# Side-chain substitutions in a minibinder against a peptidase

The site on this peptidase posed a problem of shape and charge: an alanine-rich helix offered little relief for a binder to grip, and acidic and basic side chains bordered it. All structures and binding effects described here were predicted by computation, and none was measured experimentally.

Target sequence: MIKSFGHRALKRLYEQDDGSRLPQDMVPRIAAILAALDSAGSPQDLDRPSLRLHPLKGKRQGKWAVTVRANWRITFSMSDGNAFDVDFEDYH

Starting 90-residue binder: MASRIFRRALARFEYYFRRLRYSRTLKSKASKLEQIEEKEEELEREEEKVRENPSPAVFFQLIFAFLDFLEFVYENLGEEEEEEEEEEDQ

Predicted starting complex, target first:
């Protein structure tokens, strides 16, 4: 279950089905990733080639990233089957 | 809640995918369309599994089948789709 967001547009999509604040061509994939995070018991449940799941390092150690499209990523941490600080970022 | 957000994602994409099937891109990409249809059949089989056994684990498999399907479509049709959208917007 997702417990918190670092990105208000993701929160709107998750809670209100309002994807208007996100890149429209990415909304179906973002929604599917959020559904997967909501159902996942651990980060490894998202370990699929197309998602390119990987741990973050340094100050963000303990967080994970998956790829949405091109340079856009969703980052998150997980504990006891819950996802926290779910964020959406461009890493240019 | 998860099933609601996922069902909306499916509906939005199925509408979009149906338009691709009838677009001029179909004529120039017949072999990729056949591959997309094979993946669509795989997705239908996963959806059928959810109907027969509506458990969280089976639903999770359907989510990943959909994510794999989206990746294939965007990787194989996305560039030409973007060009067509730009032309249509003019």
């Amino acid at each position: 279950m997702i417990k918190s967001f670092g990105h208000r547009a993701l929160k709107r999509l998750y809670e209100q089905d309002d994807g208007s604040r996100l890149p429209q061509d990415m909304v179906p994939r973002i929604a599917a990733i959020l559904a997967a995070l909501d159902s996942a018991g651990s980060p490894q449940d998202l370990d699929r080639p197309s998602l390119r799941l990987h741990p973050l390092k340094g100050k963000r150690q303990g967080k994970w990233a998956v790829t949405v499209r091109a340079n856009w990523r969703i980052t998150f941490s997980m504990s006891d089957g819950n996802a926290f600080d779910v964020d959406f970022e461009d890493y240019h | 809640m998860a099933s609601r957000i996922f069902r909306r994602a499916l509906a939005r994409f199925e509408y979009y995918f149906r338009r691709l099937r009838y677009s001029r891109t179909l004529k120039s990409k017949a072999s990729k369309l056949e591959q997309i249809e094979e993946k669509e059949e795989e997705l239908e089989r996963e959806e059928e599994k959810v109907r027969e056994n509506p458990s969280p684990a089976v639903f999770f498999q359907l989510i990943f089948a959909f994510l794999d399907f989206l990746e294939f479509v965007y990787e194989n049709l996305g560039e030409e789709e973007e060009e067509e959208e730009e032309e249509e917007d003019q």

The binder met the target through its first and fourth helices. Each mutant was made from the running best and replaced it only if predicted to be better. All substitutions were in the binder.

## 1. I63->T and D68->S

Binder I63 lay against target A35 and A36, while D68 formed a salt bridge with target R48 and a hydrogen bond with S50. The pair was predicted to be damaging. No reliable pose emerged, so the loss of nonpolar surface and of a charge pair remained only possible causes.

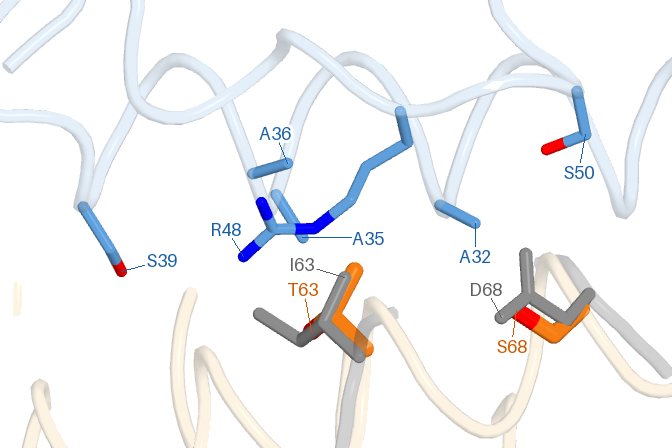
I63->T and D68->S near target A35, A36, R48 and S50, with old side chains gray, new ones orange and target residues blue. Each close-up shows one of several predicted models, with close polar atoms joined by dashes; the text counts only contacts that most of the models share.

## 2. I5->R and Y16->R

Binder I5 touched target Y14, A31, L34 and A35; Y16 had no steady partner. The prediction was essentially unchanged. In a shifted pose, R5 met target M1, R16 grazed the surface and binder R12 hydrogen-bonded to the target Y14 backbone. Lost contacts with target D17 and L46 may have offset these gains.

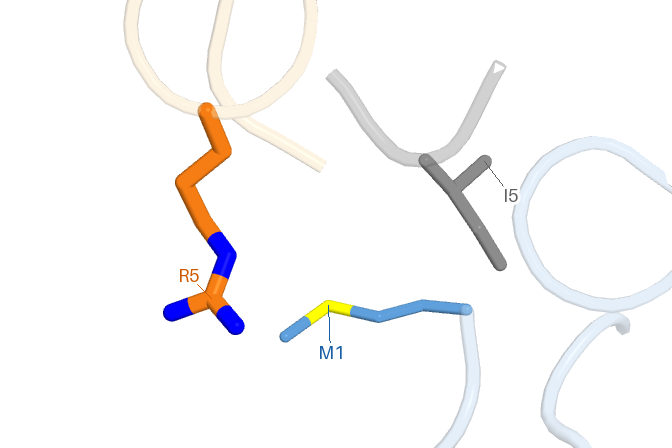
I5->R beside target M1, with the old binder laid onto the new pose.

## 3. R12->Q and L67->M

Binder R12 rested on target V27, and L67 on target R29, A32 and L51. Together the substitutions were predicted to be tolerated. Q12 touched target V27 and P28, and M67 reached target A32, I33 and L51, suggesting that methionine supplied comparable nonpolar bulk.

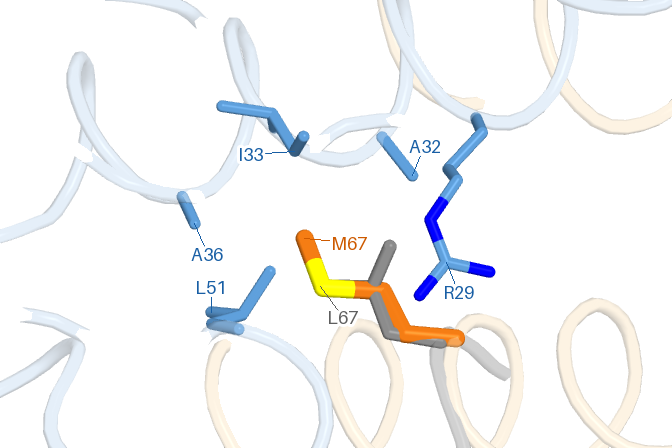
L67->M among target R29, A32, I33 and L51.

## 4. F13->M and E71->K

Binder F13 brushed target P28, and E71 lay against target S50. This mutant came out behind in the prediction and could not be placed with confidence. Lysine may have been repelled by nearby target arginines, although removal of the aromatic ring could also have mattered.

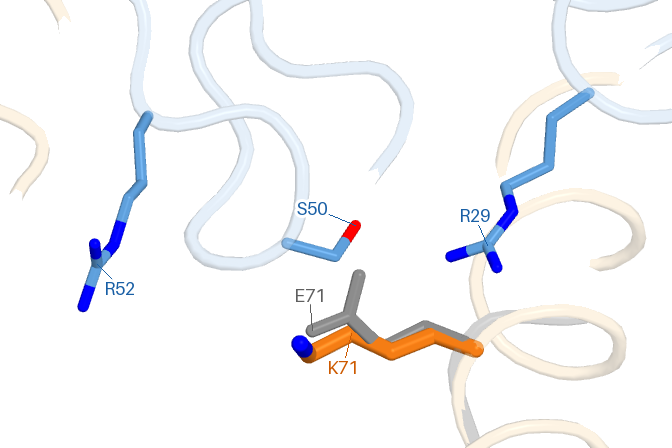
E71->K near target R29, S50 and R52.

## 5. F60->M and E79->A

Binder F60 covered target A36, S39, A40 and D45, whereas E79 made no steady contact. The pair was predicted to be advantageous and entered the running best. M60 kept the same partners and A79 found none, so the contacts did not explain the gain. Flexible methionine may have fitted the patch more easily than a rigid ring.

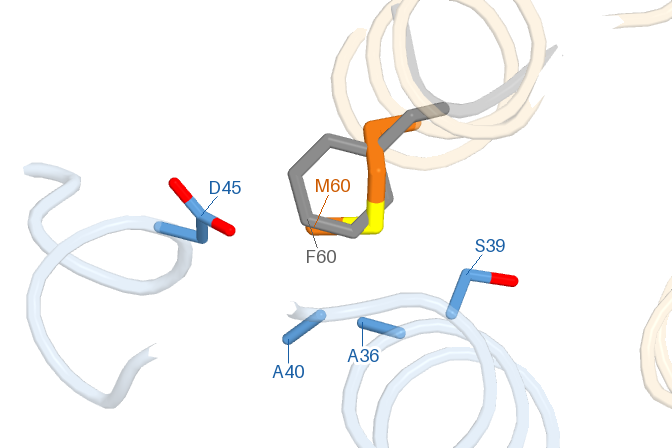
F60->M with target A36, S39, A40 and D45.

## 6. P56->R and E83->Q

Binder P56 skimmed target S39, and E83 lacked a stable partner. The mutant came out level with the running best. R56 contacted target S39 and hydrogen-bonded to its backbone, while Q83 stayed free. The bond perhaps only repaid the cost of ordering a long side chain.

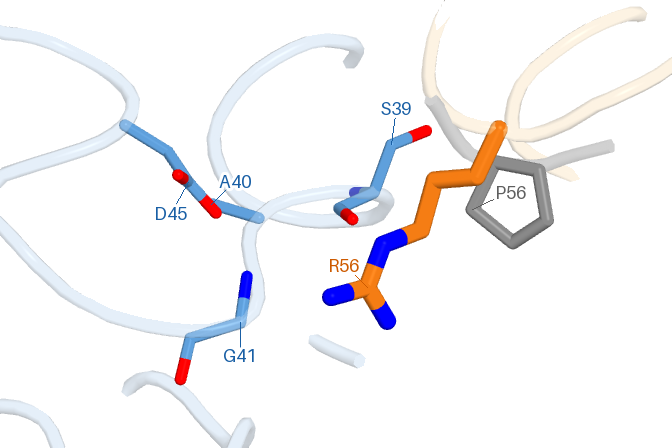
P56->R near target S39, A40 and D45.

## 7. E71->N and E83->D

In the running best, E71 formed a salt bridge with target R29, and E83 remained unengaged. These substitutions were predicted to be tolerated. N71 only grazed target S50, and D83 made no steady contact. The bridge thus appeared dispensable, and its loss alone was unlikely to explain mutant 4.

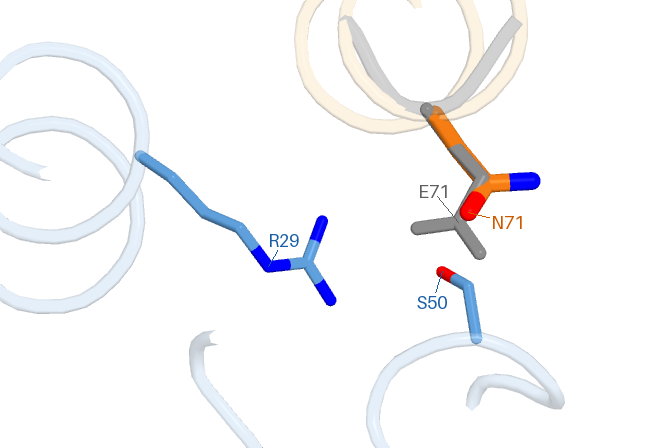
E71->N beside target R29 and S50.

## 8. M60->Q and L67->S

Binder M60 sat on target A36, S39, A40 and D45, and L67 on target A32 and L51. The prediction put this mutant behind. Q60 kept only faint contact with target S39 and D45, while S67 hydrogen-bonded to target R29. New polar bonding apparently could not replace nonpolar cover over the alanines.

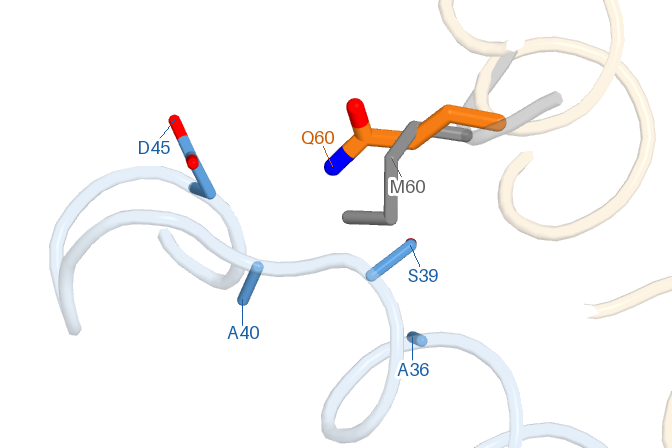
M60->Q with target A36, S39, A40 and D45.

## 9. M1->H and A2->Y

Binder M1 touched target Y14, while A2 lay against target D38 and bonded to it through the binder backbone. The predicted effect was neutral. H1 had no steady partner and Y2 merely brushed target S39, implying that the original terminal contacts contributed little.

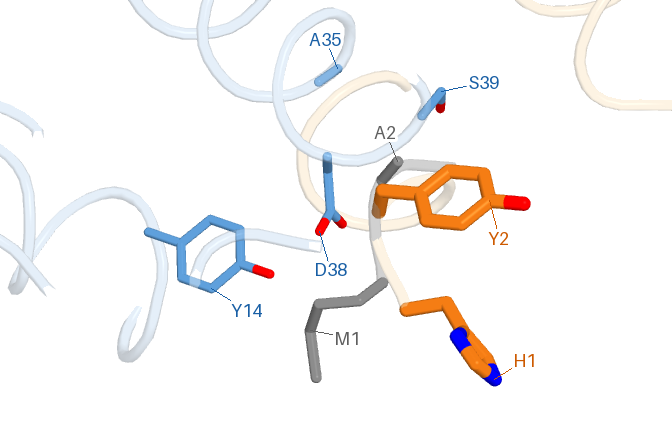
M1->H and A2->Y near target Y14, D38 and S39.

## 10. I63->L and Y74->Q

Binder I63 spanned target A32, A35 and A36, and Y74 lightly touched target D25. The combination was predicted to be damaging. L63 lost target A32, while Q74 hydrogen-bonded to the target D25 backbone. Isoleucine's branching may have matched the alanine surface better, but neither substitution was tested alone.

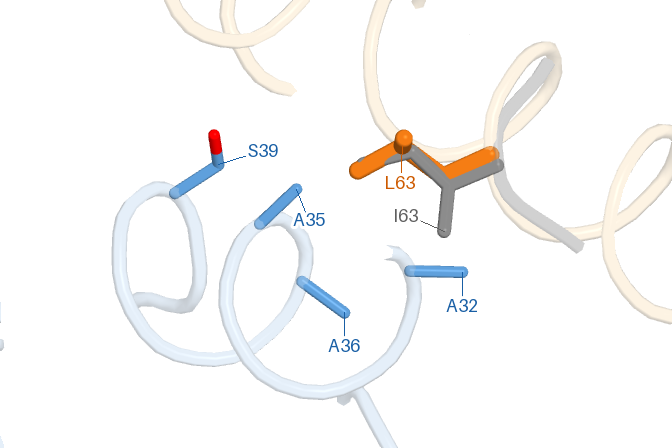
I63->L against target A32, A35 and A36.

## 11. I5->R and A9->H

Binder I5 contacted target Y14 and A31, while A9 scarcely reached target P28 and A31. This mutant came out ahead in the prediction and became the running best. The pose shifted: R5 touched target M1 and engaged target D38 through a salt bridge and a bond to its backbone. H9 lay on target Y14 and A35 and also hydrogen-bonded to D38. Binder R12 gained target Y14, and F13 gained target A32. Since I5->R had brought no net gain in mutant 2, histidine probably contributed, alone or in cooperation with arginine.

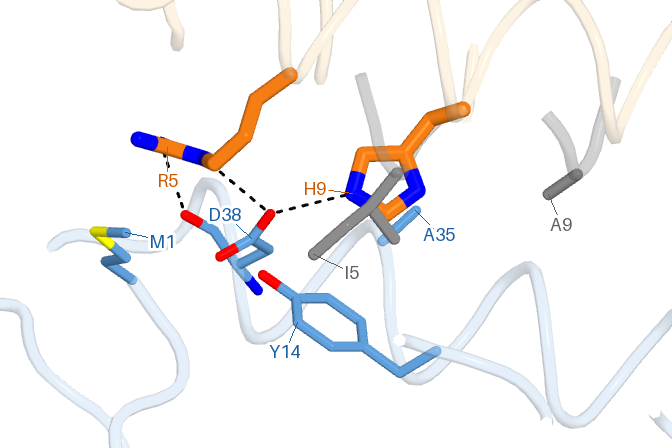
I5->R and A9->H near target M1, Y14, A35 and D38, with the old binder laid onto the new pose.

## 12. L70->F and E82->L

Binder L70 rested on target P28 and R29; E82 had no lasting contact. The prediction hardly moved. F70 met target P28 and A32, and L82 reached target D25. Binder F66 lost its hold on target A32, so the larger ring may simply have redistributed the packing.

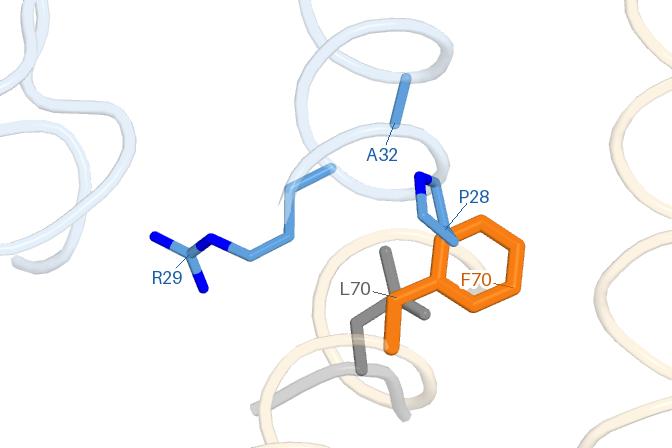
L70->F beside target P28, R29 and A32.

## 13. R12->E and F66->V

Binder R12 lay against target Y14, bonded to its backbone and formed a salt bridge with target D17. Binder F66 covered target A32. The pair was predicted to be severely damaging. E12 and V66 only grazed target D17 and A32, respectively, and binder H9 lost its packing against target Y14 and A35. Repulsion between carboxylates was a plausible cause, possibly compounded by valine's shorter reach.

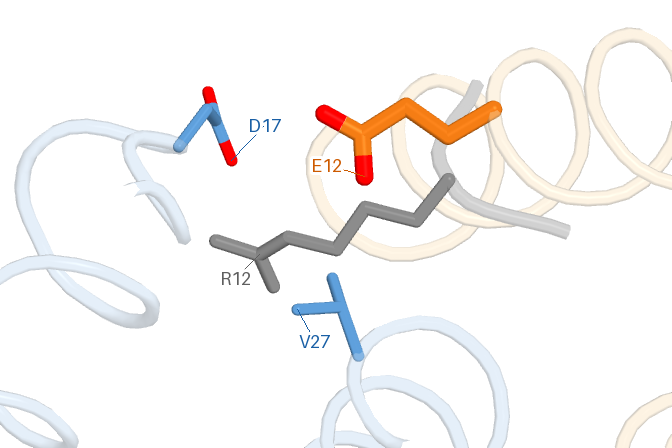
R12->E near target D17 and V27, with the old binder laid onto the new pose.

## 14. E52->R and P56->Q

Binder E52, on the third helix, had no steady target partner, and P56 just reached target S39. The substitutions were predicted to be advantageous, and both were carried forward. Q56 rested on target S39 and hydrogen-bonded to its backbone and to target D45. These bonds may have helped, although an indirect effect of the unengaged binder R52 could not be excluded.

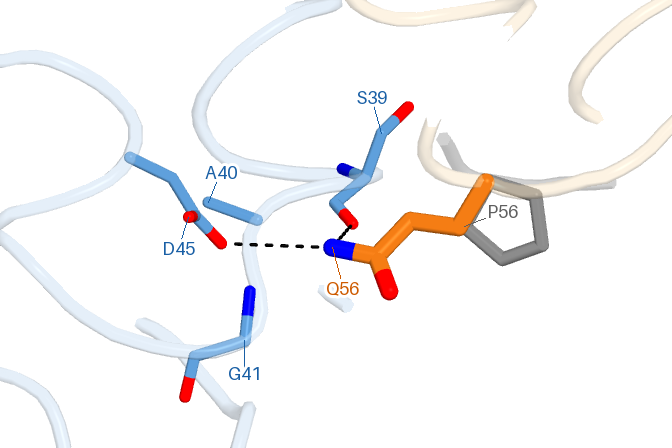
P56->Q with target S39, A40 and D45.

## 15. F6->R and Q56->N

Binder F6 brushed target S39, while Q56 bonded to target S39 and D45. The mutant came out ahead in the prediction and replaced the running best. R6 made no steady contact, and N56 stayed against target S39 without either hydrogen bond. The contacts did not account for the gain, but suggested that those bonds were not essential.

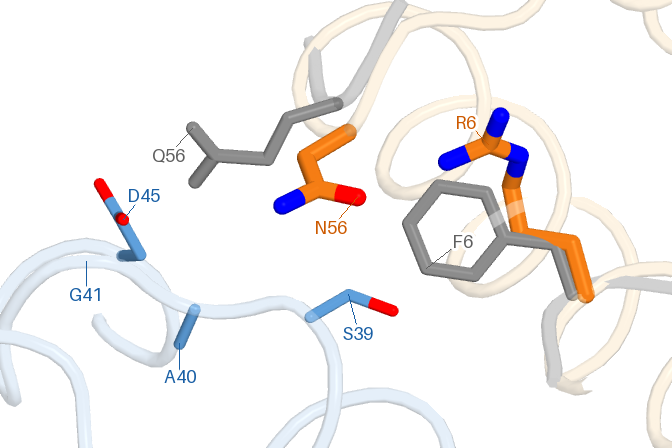
F6->R and Q56->N shown with target S39, A40 and D45.

## 16. I63->V and E82->L

Binder I63 covered target A32, A35 and A36, while E82 was unengaged. The pair was predicted to be tolerated, without improvement. V63 retained only target A36, L82 grazed target R69, and binder F59 gained target S39. Valine is nonpolar and beta-branched like isoleucine, a combination that threonine and leucine lack and that may have mattered more than reach.

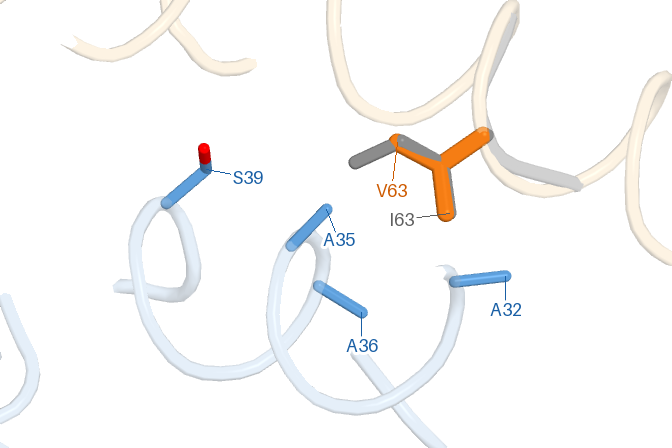
I63->V near target A32, A35, A36 and S39.

## 17. Y16->R and N56->K

Binder Y16 now lay on target V27 and P28, and N56 on target S39. This mutant fell far behind in the prediction. R16 touched target P28 and A31 and formed a salt bridge with D17; K56 touched target A40 and paired with D45. Binder M60 lost target S39, and E71 lost its bond to target S50. Desolvating the new charges may have cost more than the bridges returned. However, arginine had been tolerated at each position before the pose shifted, so the cause remained uncertain.

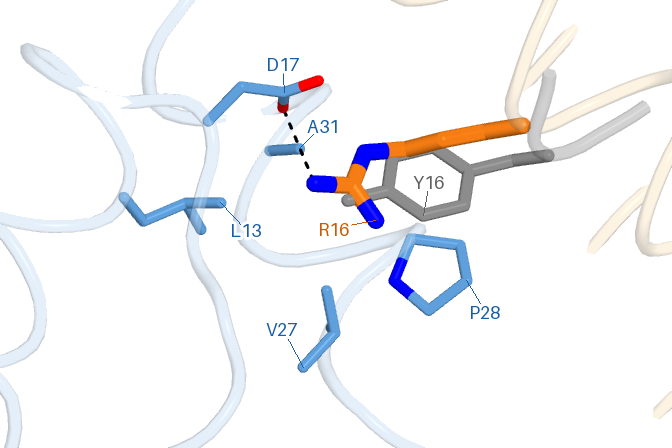
Y16->R among target D17, V27, P28 and A31.

## The final design and the target's preferences

Mutant 15 was the overall best, with a confidently modelled interface, and came out far ahead of the start in the prediction. It carried I5->R, F6->R, A9->H, E52->R, P56->N, F60->M and E79->A.

Final sequence: MASRRRRRHLARFEYYFRRLRYSRTLKSKASKLEQIEEKEEELEREEEKVRRNPSNAVFMQLIFAFLDFLEFVYENLGAEEEEEEEEEDQ

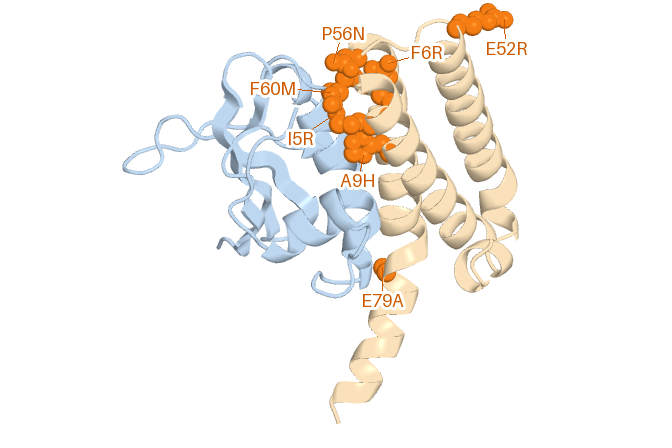
The final complex, with the target pale blue, the binder pale orange and side chains that differ from the start as orange spheres.

The predictions favored nonpolar cover over the target helix from P28 to A36, supplied by binder F13, Y16, M60, I63, F66, L67 and L70. Methionine suited position 60, isoleucine or valine 63, leucine or methionine 67, and leucine or phenylalanine 70. Beside this core, they favored basic and hydrogen-bonding side chains on the first helix, with R5 and H9 facing target D38, and R8 and R12 facing target D17 and the Y14 backbone. At the rim, a neutral amide suited binder position 56, and 71 accepted glutamate or asparagine.

Because substitutions came in pairs, individual liabilities were inferred. The predictions disfavored mutants with polar residues at binder positions 60, 63 or 67, leucine at 63, or lysine at 71. They weighed most heavily against an acid at 12 combined with a smaller residue at 66, and against positive charges at both 16 and 56 in the final pose.